Scientist: The target is a bacterial anti-sigma factor antagonist, and the binder is a nanobody.

Target sequence: MIRIEHRTLGDVHILDIEGRITIGEGTLHFREAVHRVIQQGGRNVLLNLAGVTHMDSSGIGELVSAYTAVGNRGGRLKLLHVPPRVREVLTITKLATVFEAFDDEAAAVESFR

Starting nanobody: QVQLQESGGGLVQAGGSLRLSCAVSGSIFETLIMDWYRQAPGKQRELVASLLLGIPANYADSVKGRFTITRDNAKNTVYLQMNSLKPEDTAVYYCHAIGRSRVNPKKIASYWGQGTQVTVSS

Structure prediction before any mutation:
């Protein structure tokens, strides 16, 4: 089960994600949320992963797809509050260097300037 | 230029088996994720199986126990072994790869094959 809330700070679109980004509804809802931000013209996307409890290979794939989708529109996608388990997966899969990650929301928002 | 080439689709009777192959070419590209998707007429494209280095393969519930995704890293090729096929498995099957540029490791891209038709008759 996944819950996603969308908020904005200036021109930064923040998605607060809780639950599982896993094959099926989890990845579908995540993809829809990111695409909605892009459709609204959002170019600075910050994913708050503090509430993410699990991410499987399909969840990692959707995260990468979101990154590339935002990048194709001239935007940037960054991570906030990456949980230790998700960080471990990113390290094992050698994707940790792809994403810019923050532990402080204010710093993350400022980084888009 | 990165290309994905699917093969192995066709017509098969229910209960039968097929093996799909997808080869990824491109000299500056490190393949990180290789997936299979399918799309039945009038439906959204859905993930069938996903394989990422260092993580166990994932399968949609509808195919779990019947389909197996494997990867030959030397050939940069992913396979989908489809057993106990059902008419509901009829779809165009797409290979999908996500990879990283070896020249600029922060650059990552998603690539799709053109698809291969699988038709399962009763």
């Amino acid at each position: 089960m996944i819950r996603i809330e969308h908020r904005t700070l200036g021109d930064v679109h923040i998605l607060d994600i809780e639950g599982r980004i896993t094959i099926g509804e989890g990845t579908l809802h995540f993809r829809e949320a990111v695409h909605r931000v892009i459709q609204q013209g959002g170019r600075n996307v910050l994913l708050n992963l503090a509430g993410v409890t699990h991410m499987d290979s399909s969840g990692i794939g959707e995260l990468v797809s979101a990154y590339t989708a935002v990048g194709n529109r001239g935007g940037r996608l960054k991570l906030l509050h990456v949980p230790p388990r998700v960080r471990e997966v990113l390290t094992i899969t050698k994707l940790a260097t792809v994403f810019e990650a923050f532990d402080d929301e204010a710093a993350a928002v400022e980084s888009f300037r | 230029q990165v290309q994905l080439q699917e093969s192995g689709g066709g017509l098969v009777q229910a209960g039968g088996s097929l093996r799909l192959s997808c080869a990824v070419s491109g000299s500056i590209f490190e393949t990180l994720i290789m997936d299979w998707y399918r799309q039945a007429p009038g439906k959204q494209r859905e993930l069938v199986a996903s394989l990422l280095l260092g993580i166990p393969a994932n399968y949609a519930d509808s195919v779990k126990g019947r389909f197996t995704i494997t990867r030959d890293n030397a050939k940069n090729t992913v396979y989908l072994q489809m057993n106990s096929l059902k008419p509901e498995d009829t779809a165009v099957y797409y290979c999908h790869a996500i990879g990283r540029s070896r020249v600029n490791p922060k650059k990552i891209a998603s690539y799709w094959g053109q698809g291969t038709q699988v038709t399962v008759s009763s």

Where does the nanobody sit?

Colleague: On a mostly helical surface, where the target's hydrophobic Ile60, Val64, Leu95 and Val98 lie alongside its polar Ser57, Thr93 and Lys94. All structures and outcomes here are computed, with no experimental confirmation. Numbering runs sequentially along each chain, without an antibody scheme. Each design is compared with the reference, the best one so far.

Scientist: What does S50I+R100G+P105L do? In the binder, Ser50 of CDR2 hydrogen-bonds to target Ser57, while in CDR3 Arg100 bonds to the backbone of target Lys94 and Pro105 grazes target Val98.

Colleague: The modelled interaction gets much weaker, and no reliable pose emerges. Neither isoleucine nor glycine can supply those side-chain hydrogen bonds, a plausible cause, though the three effects cannot be separated.

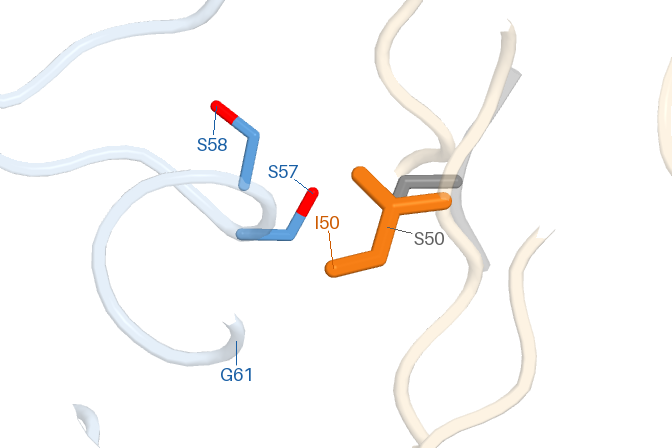
S50I, with the old side chain in gray, the new one in orange, and target Ser57, Ser58 and Gly61 in blue. Throughout, dashed lines are the polar contacts of just the one model drawn; the text goes by what most predictions agree on, which may be fewer bonds.

Scientist: And L52K+N58Y+A109K? Binder Leu52 rests against target Ser57, Ile60 and Thr93. Binder Asn58 meets target Asp56 and hydrogen-bonds to Ser57, while binder Ala109 has no steady partner.

Colleague: This is predicted to destabilize the complex greatly, leaving its arrangement uncertain. Burying a charge at 52 or crowding the polar contact at 58 could each be responsible.

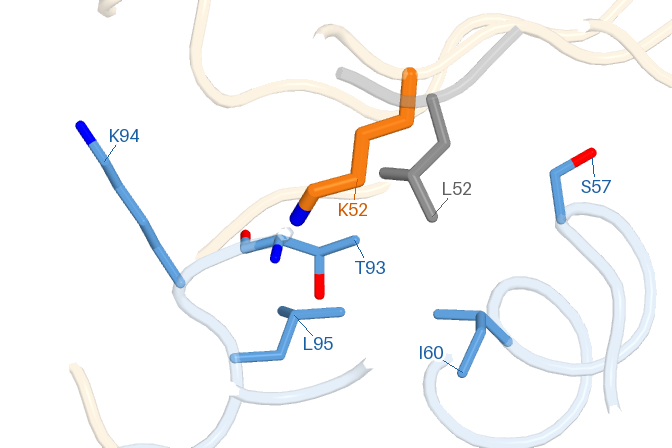
L52K laid onto the earlier pose, near target Ser57, Ile60 and Thr93.

Scientist: What about Y59N alone? That CDR2 tyrosine only brushes target Ile23.

Colleague: It comes out behind in the prediction, without a dependable pose. So faint a contact hardly explains that; perhaps the ring supports the nanobody's own structure.

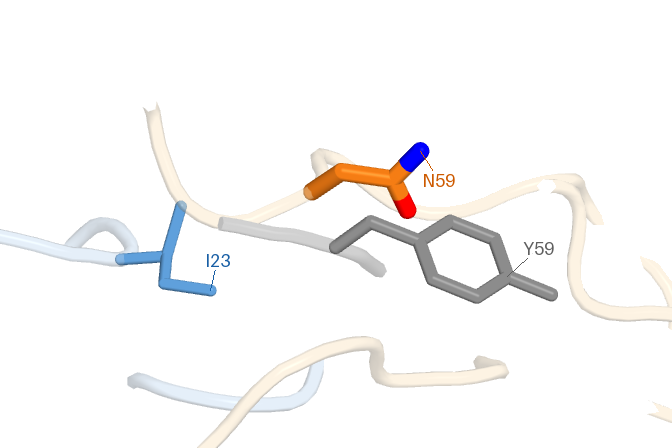
Y59N beside target Ile23.

Scientist: How does L32F+L53E+Y59R fare? Besides that tyrosine, it replaces CDR1 Leu32, which lies against target Leu95, and CDR2 Leu53, which skims target Ile92 and Thr93.

Colleague: Predicted affinity is about unchanged, so the reference stays. Binder Phe32 and Glu53 find no steady partners, Arg59 still brushes target Ile23, and binder Asn58 loses its hydrogen bond. The contacts don't explain why these losses are tolerated.

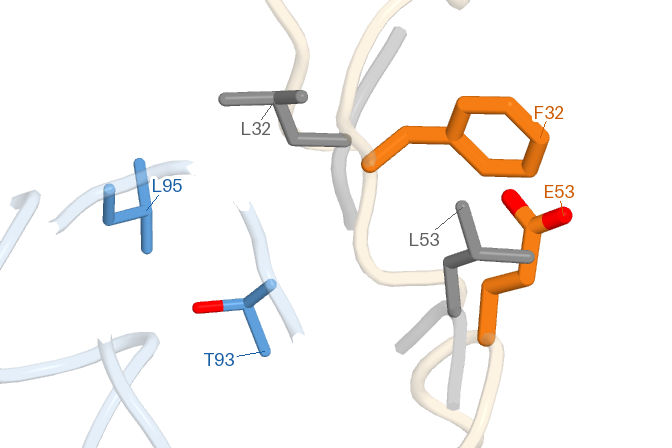
L32F and L53E with target Thr93 and Leu95.

Scientist: And G54D+Y59N+S110Q? Binder Gly54 and Tyr59 lightly touch target Ile92 and Ile23 respectively, and CDR3 Ser110 makes no lasting contact.

Colleague: It is predicted to bind more weakly, even though Gln110 reaches target Ser65 and hydrogen-bonds to Thr68. Y59N, already unfavorable alone, may outweigh whatever that adds.

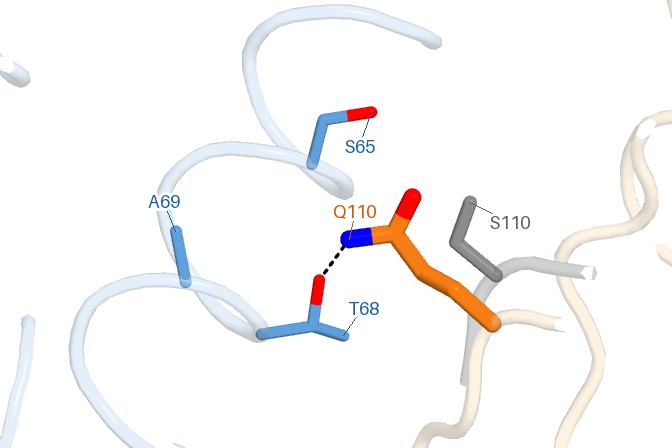
S110Q with target Ser65, Thr68 and Ala69.

Scientist: What happens with P56E+A109G+S110F? CDR2 Pro56 grazes target Ser57, and neither of the other two residues engages the target steadily.

Colleague: The modelled interaction gets stronger, and this becomes the reference. Phe110 lies across target Val64, Ser65 and Thr68, while binder Glu56 and Gly109 have no steady contacts. An aromatic ring covering the helix is the likeliest reason, though it isn't tested alone. Elsewhere, binder Leu32 slips off target Leu95.

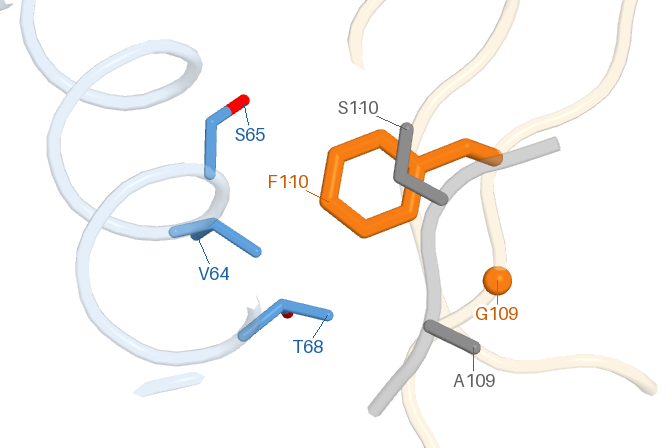
S110F and A109G with target Val64, Ser65 and Thr68.

Scientist: What does L32I do, given that this leucine now lacks a steady partner?

Colleague: It is predicted to bind far more tightly and is carried forward. Ile32 nestles against target Thr93 and Leu95, and binder Glu56 and Asn58 gain hydrogen bonds to the backbone of target Ser57. The two side chains are the same size, so shape probably matters: branching nearer the backbone may fit this patch and help seat CDR2.

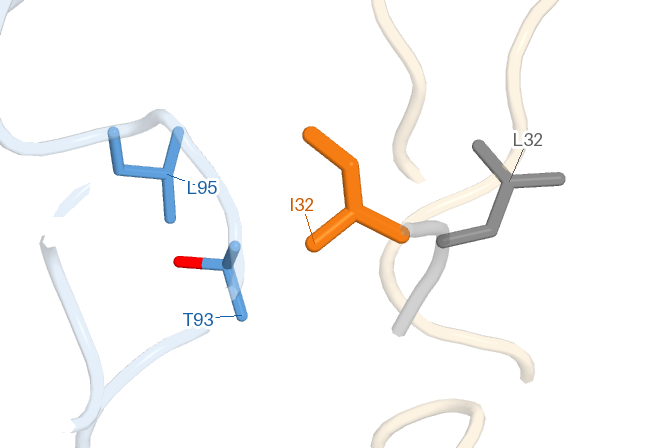
L32I with target Thr93 and Leu95.

Scientist: How about R100F? The arginine lies along target Lys94 and hydrogen-bonds to its backbone.

Colleague: The prediction is about level, and the reference keeps arginine. Phe100 still meets target Lys94, so nonpolar contact with the lysine's carbon chain may offset the lost bond.

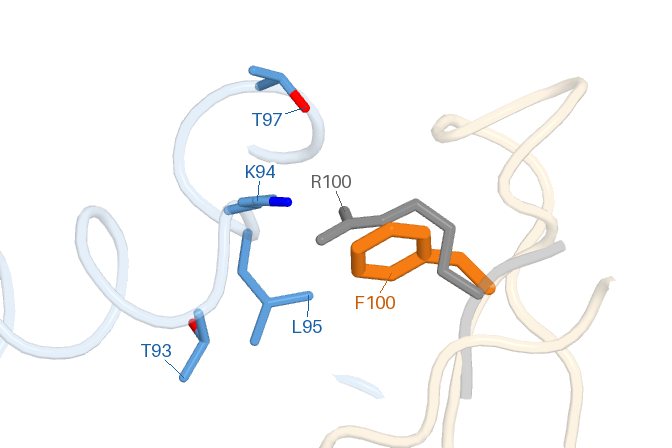
R100F with target Thr93, Lys94, Leu95 and Thr97.

Scientist: And F110L, replacing the ring over target Val64, Ser65 and Thr68?

Colleague: Expected affinity hardly moves, so phenylalanine stays. Leu110 retains target Ser65 and Thr68, while binder Ile98 picks up target Val64. A sizable hydrophobic side chain seems sufficient here, aromatic or not.

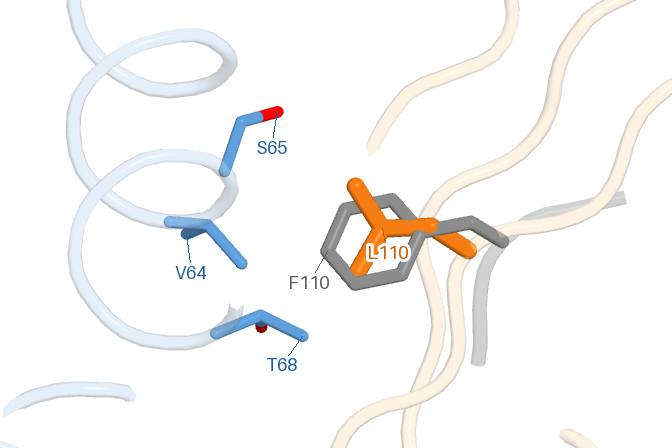
F110L with target Val64, Ser65 and Thr68.

Scientist: CDR1 Ile33 sits against target Ile60. What does I33V do?

Colleague: It is expected to reduce affinity. Val33 loses that contact and only grazes target Ser57. With one carbon fewer, it probably cannot reach its hydrophobic partner.

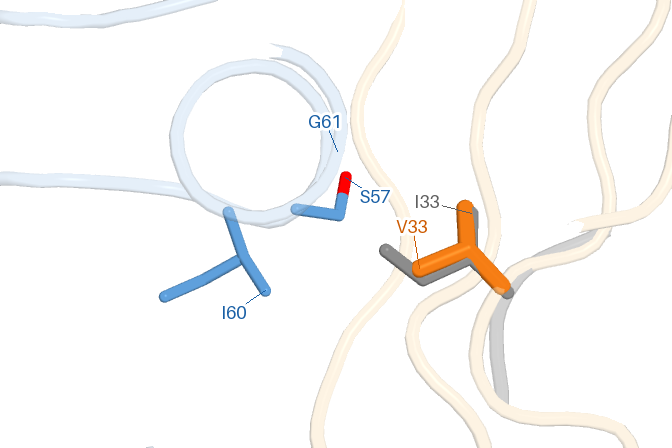
I33V with target Ser57, Ile60 and Gly61.

Scientist: What about E30D+S50G+Y59R? Binder Ser50 hydrogen-bonds to target Ser57 through both backbone and side chain. Binder Glu30 and Tyr59 just skim target Lys94 and Ile23 respectively.

Colleague: That design comes out far behind in the prediction. Asp30 has no steady contact, Arg59 stays marginal, and Gly50 scarcely meets target Ser57. Binder Glu56 and Asn58 also lose their bonds to that serine's backbone, although Asn58 gains one to target Asp56. I suspect the missing hydroxyl at 50, but no design isolates it.

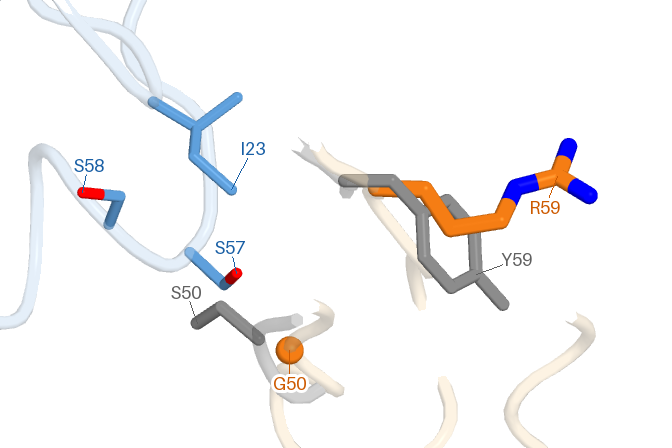
S50G and Y59R with target Ile23, Ser57 and Ser58.

Scientist: Returning to the isoleucine against target Ile60, how does I33L fare?

Colleague: The modelled interaction gets weaker. Leu33 only brushes target Ser57 and Gly61, and binder Ile32 loses target Thr93, although binder Leu52 gains target Ile60. With valine also behind, position 33 appears to need both isoleucine's length and its branching.

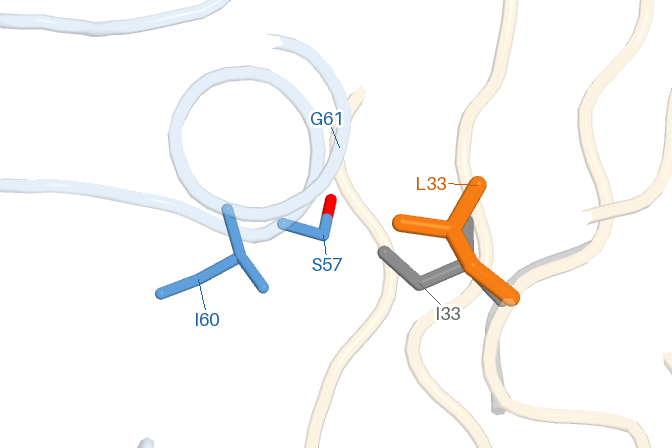
I33L with target Ser57, Ile60 and Gly61.

Scientist: And L52V? In the reference, that leucine contacts target Ser57 and Thr93.

Colleague: It is predicted to destabilize the complex severely. Val52 keeps both partners, but binder Glu56 and Asn58 lose their bonds to the backbone of target Ser57, and binder Ile55 shifts from target Ile92 to Val89. The shorter side chain may reposition CDR2, disturbing its neighbors' hydrogen bonds.

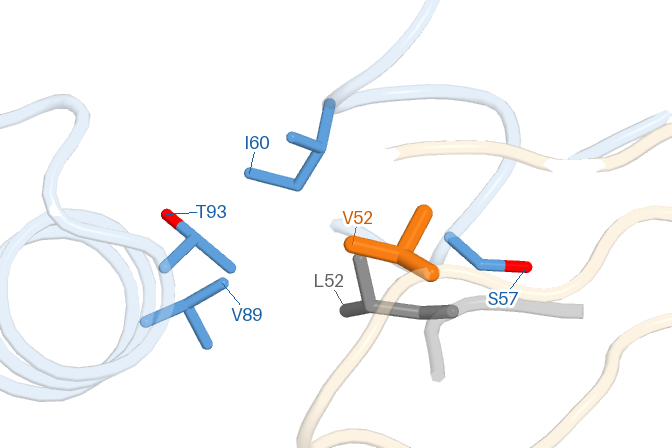
L52V with target Ser57, Ile60, Val89 and Thr93.

Scientist: What comes of F29S+G54D+R100F? Binder Phe29 and Gly54 have no steady target contacts, and Arg100 still holds target Lys94.

Colleague: The combination is expected to enhance affinity and becomes the reference. Phe100 now spreads over target Lys94, Leu95 and Val98. Binder Leu53 takes over target Ile92 and Thr93 from its CDR2 neighbors, while binder Ser29 and Asp54 make no steady contact. Since R100F alone is neutral, one or both may act indirectly, perhaps by adjusting the loops.

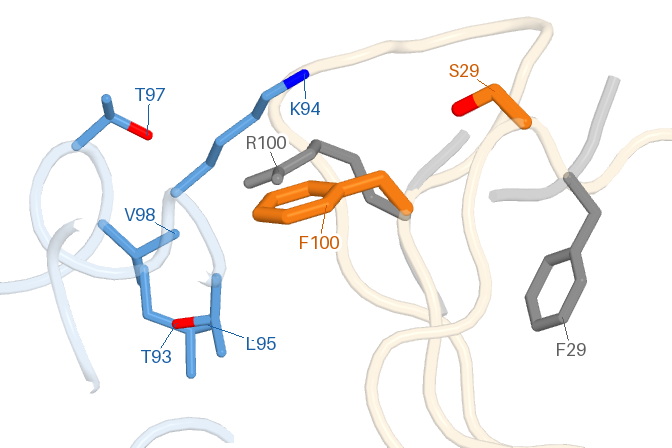
R100F and F29S with target Lys94, Leu95 and Val98.

Scientist: CDR3 Ile108 rests on target Val64 and Val98. What does I108V do?

Colleague: Predicted binding stays about the same, and the mutation isn't kept. Val108 holds only target Val64. The lost contact may matter little because binder Phe100 also covers target Val98.

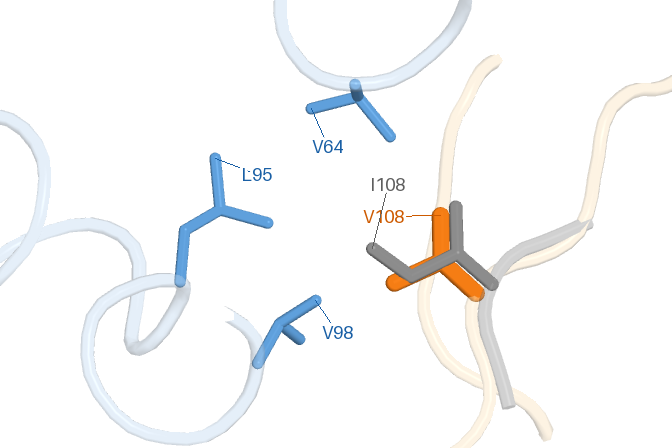
I108V with target Val64, Leu95 and Val98.

Scientist: And L53I, where the leucine meets target Ile92 and Thr93?

Colleague: The modelled interaction is essentially unchanged, so leucine remains. Ile53 has no steady contact, but binder Ile55 returns to target Ile92, which may compensate.

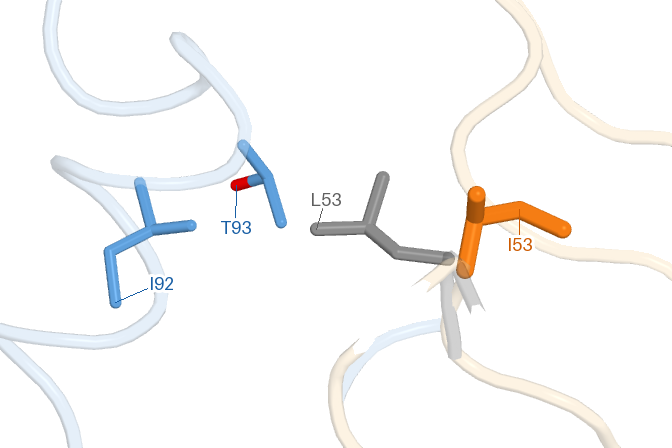
L53I with target Ile92 and Thr93.

Scientist: Which design is best overall?

Colleague: The one carrying F29S+L32I+G54D+P56E+R100F+A109G+S110F. It is predicted to bind far more tightly than the start, with a confidently modelled interface that includes a salt bridge from binder Glu30 to target Lys94.

Final sequence: QVQLQESGGGLVQAGGSLRLSCAVSGSISETIIMDWYRQAPGKQRELVASLLLDIEANYADSVKGRFTITRDNAKNTVYLQMNSLKPEDTAVYYCHAIGFSRVNPKKIGFYWGQGTQVTVSS

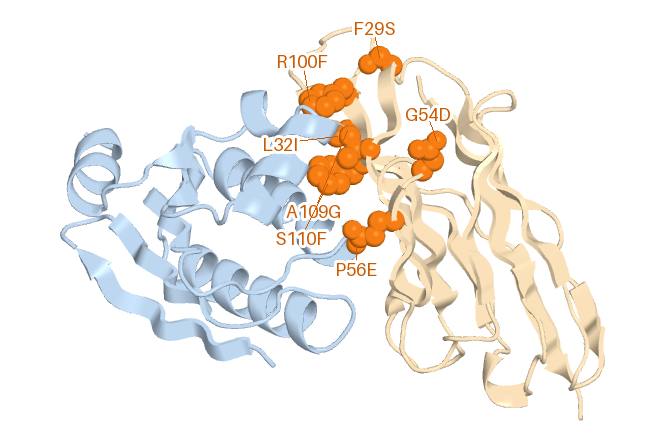
The whole final complex, with the target pale blue, the binder pale orange, and side chains that differ from the start as orange spheres.

Scientist: So what does this target want from a binder?

Colleague: The predictions favor a polar anchor beside closely fitted hydrophobic contacts. Binder Ser50, Glu56 and Asn58 supply hydrogen bonds to target Ser57, apparently helped by a full-length leucine at 52. In CDR1, isoleucine is preferred at both 32, against target Thr93 and Leu95, and 33, against target Ile60.

In CDR3, they favor phenylalanine or leucine at 110, over target Ser65 and Thr68. Phenylalanine at 100 suits target Lys94, Leu95 and Val98, though it comes out ahead only alongside F29S+G54D. Binder positions 53 and 108 tolerate conservative changes.

The predictions argue against valine at 52, valine or leucine at 33, and asparagine at 59. Less certainly, because the evidence comes from combined mutations, they also disfavor losing the hydroxyl at 50, adding charge at 52 or putting a bulky ring at 58.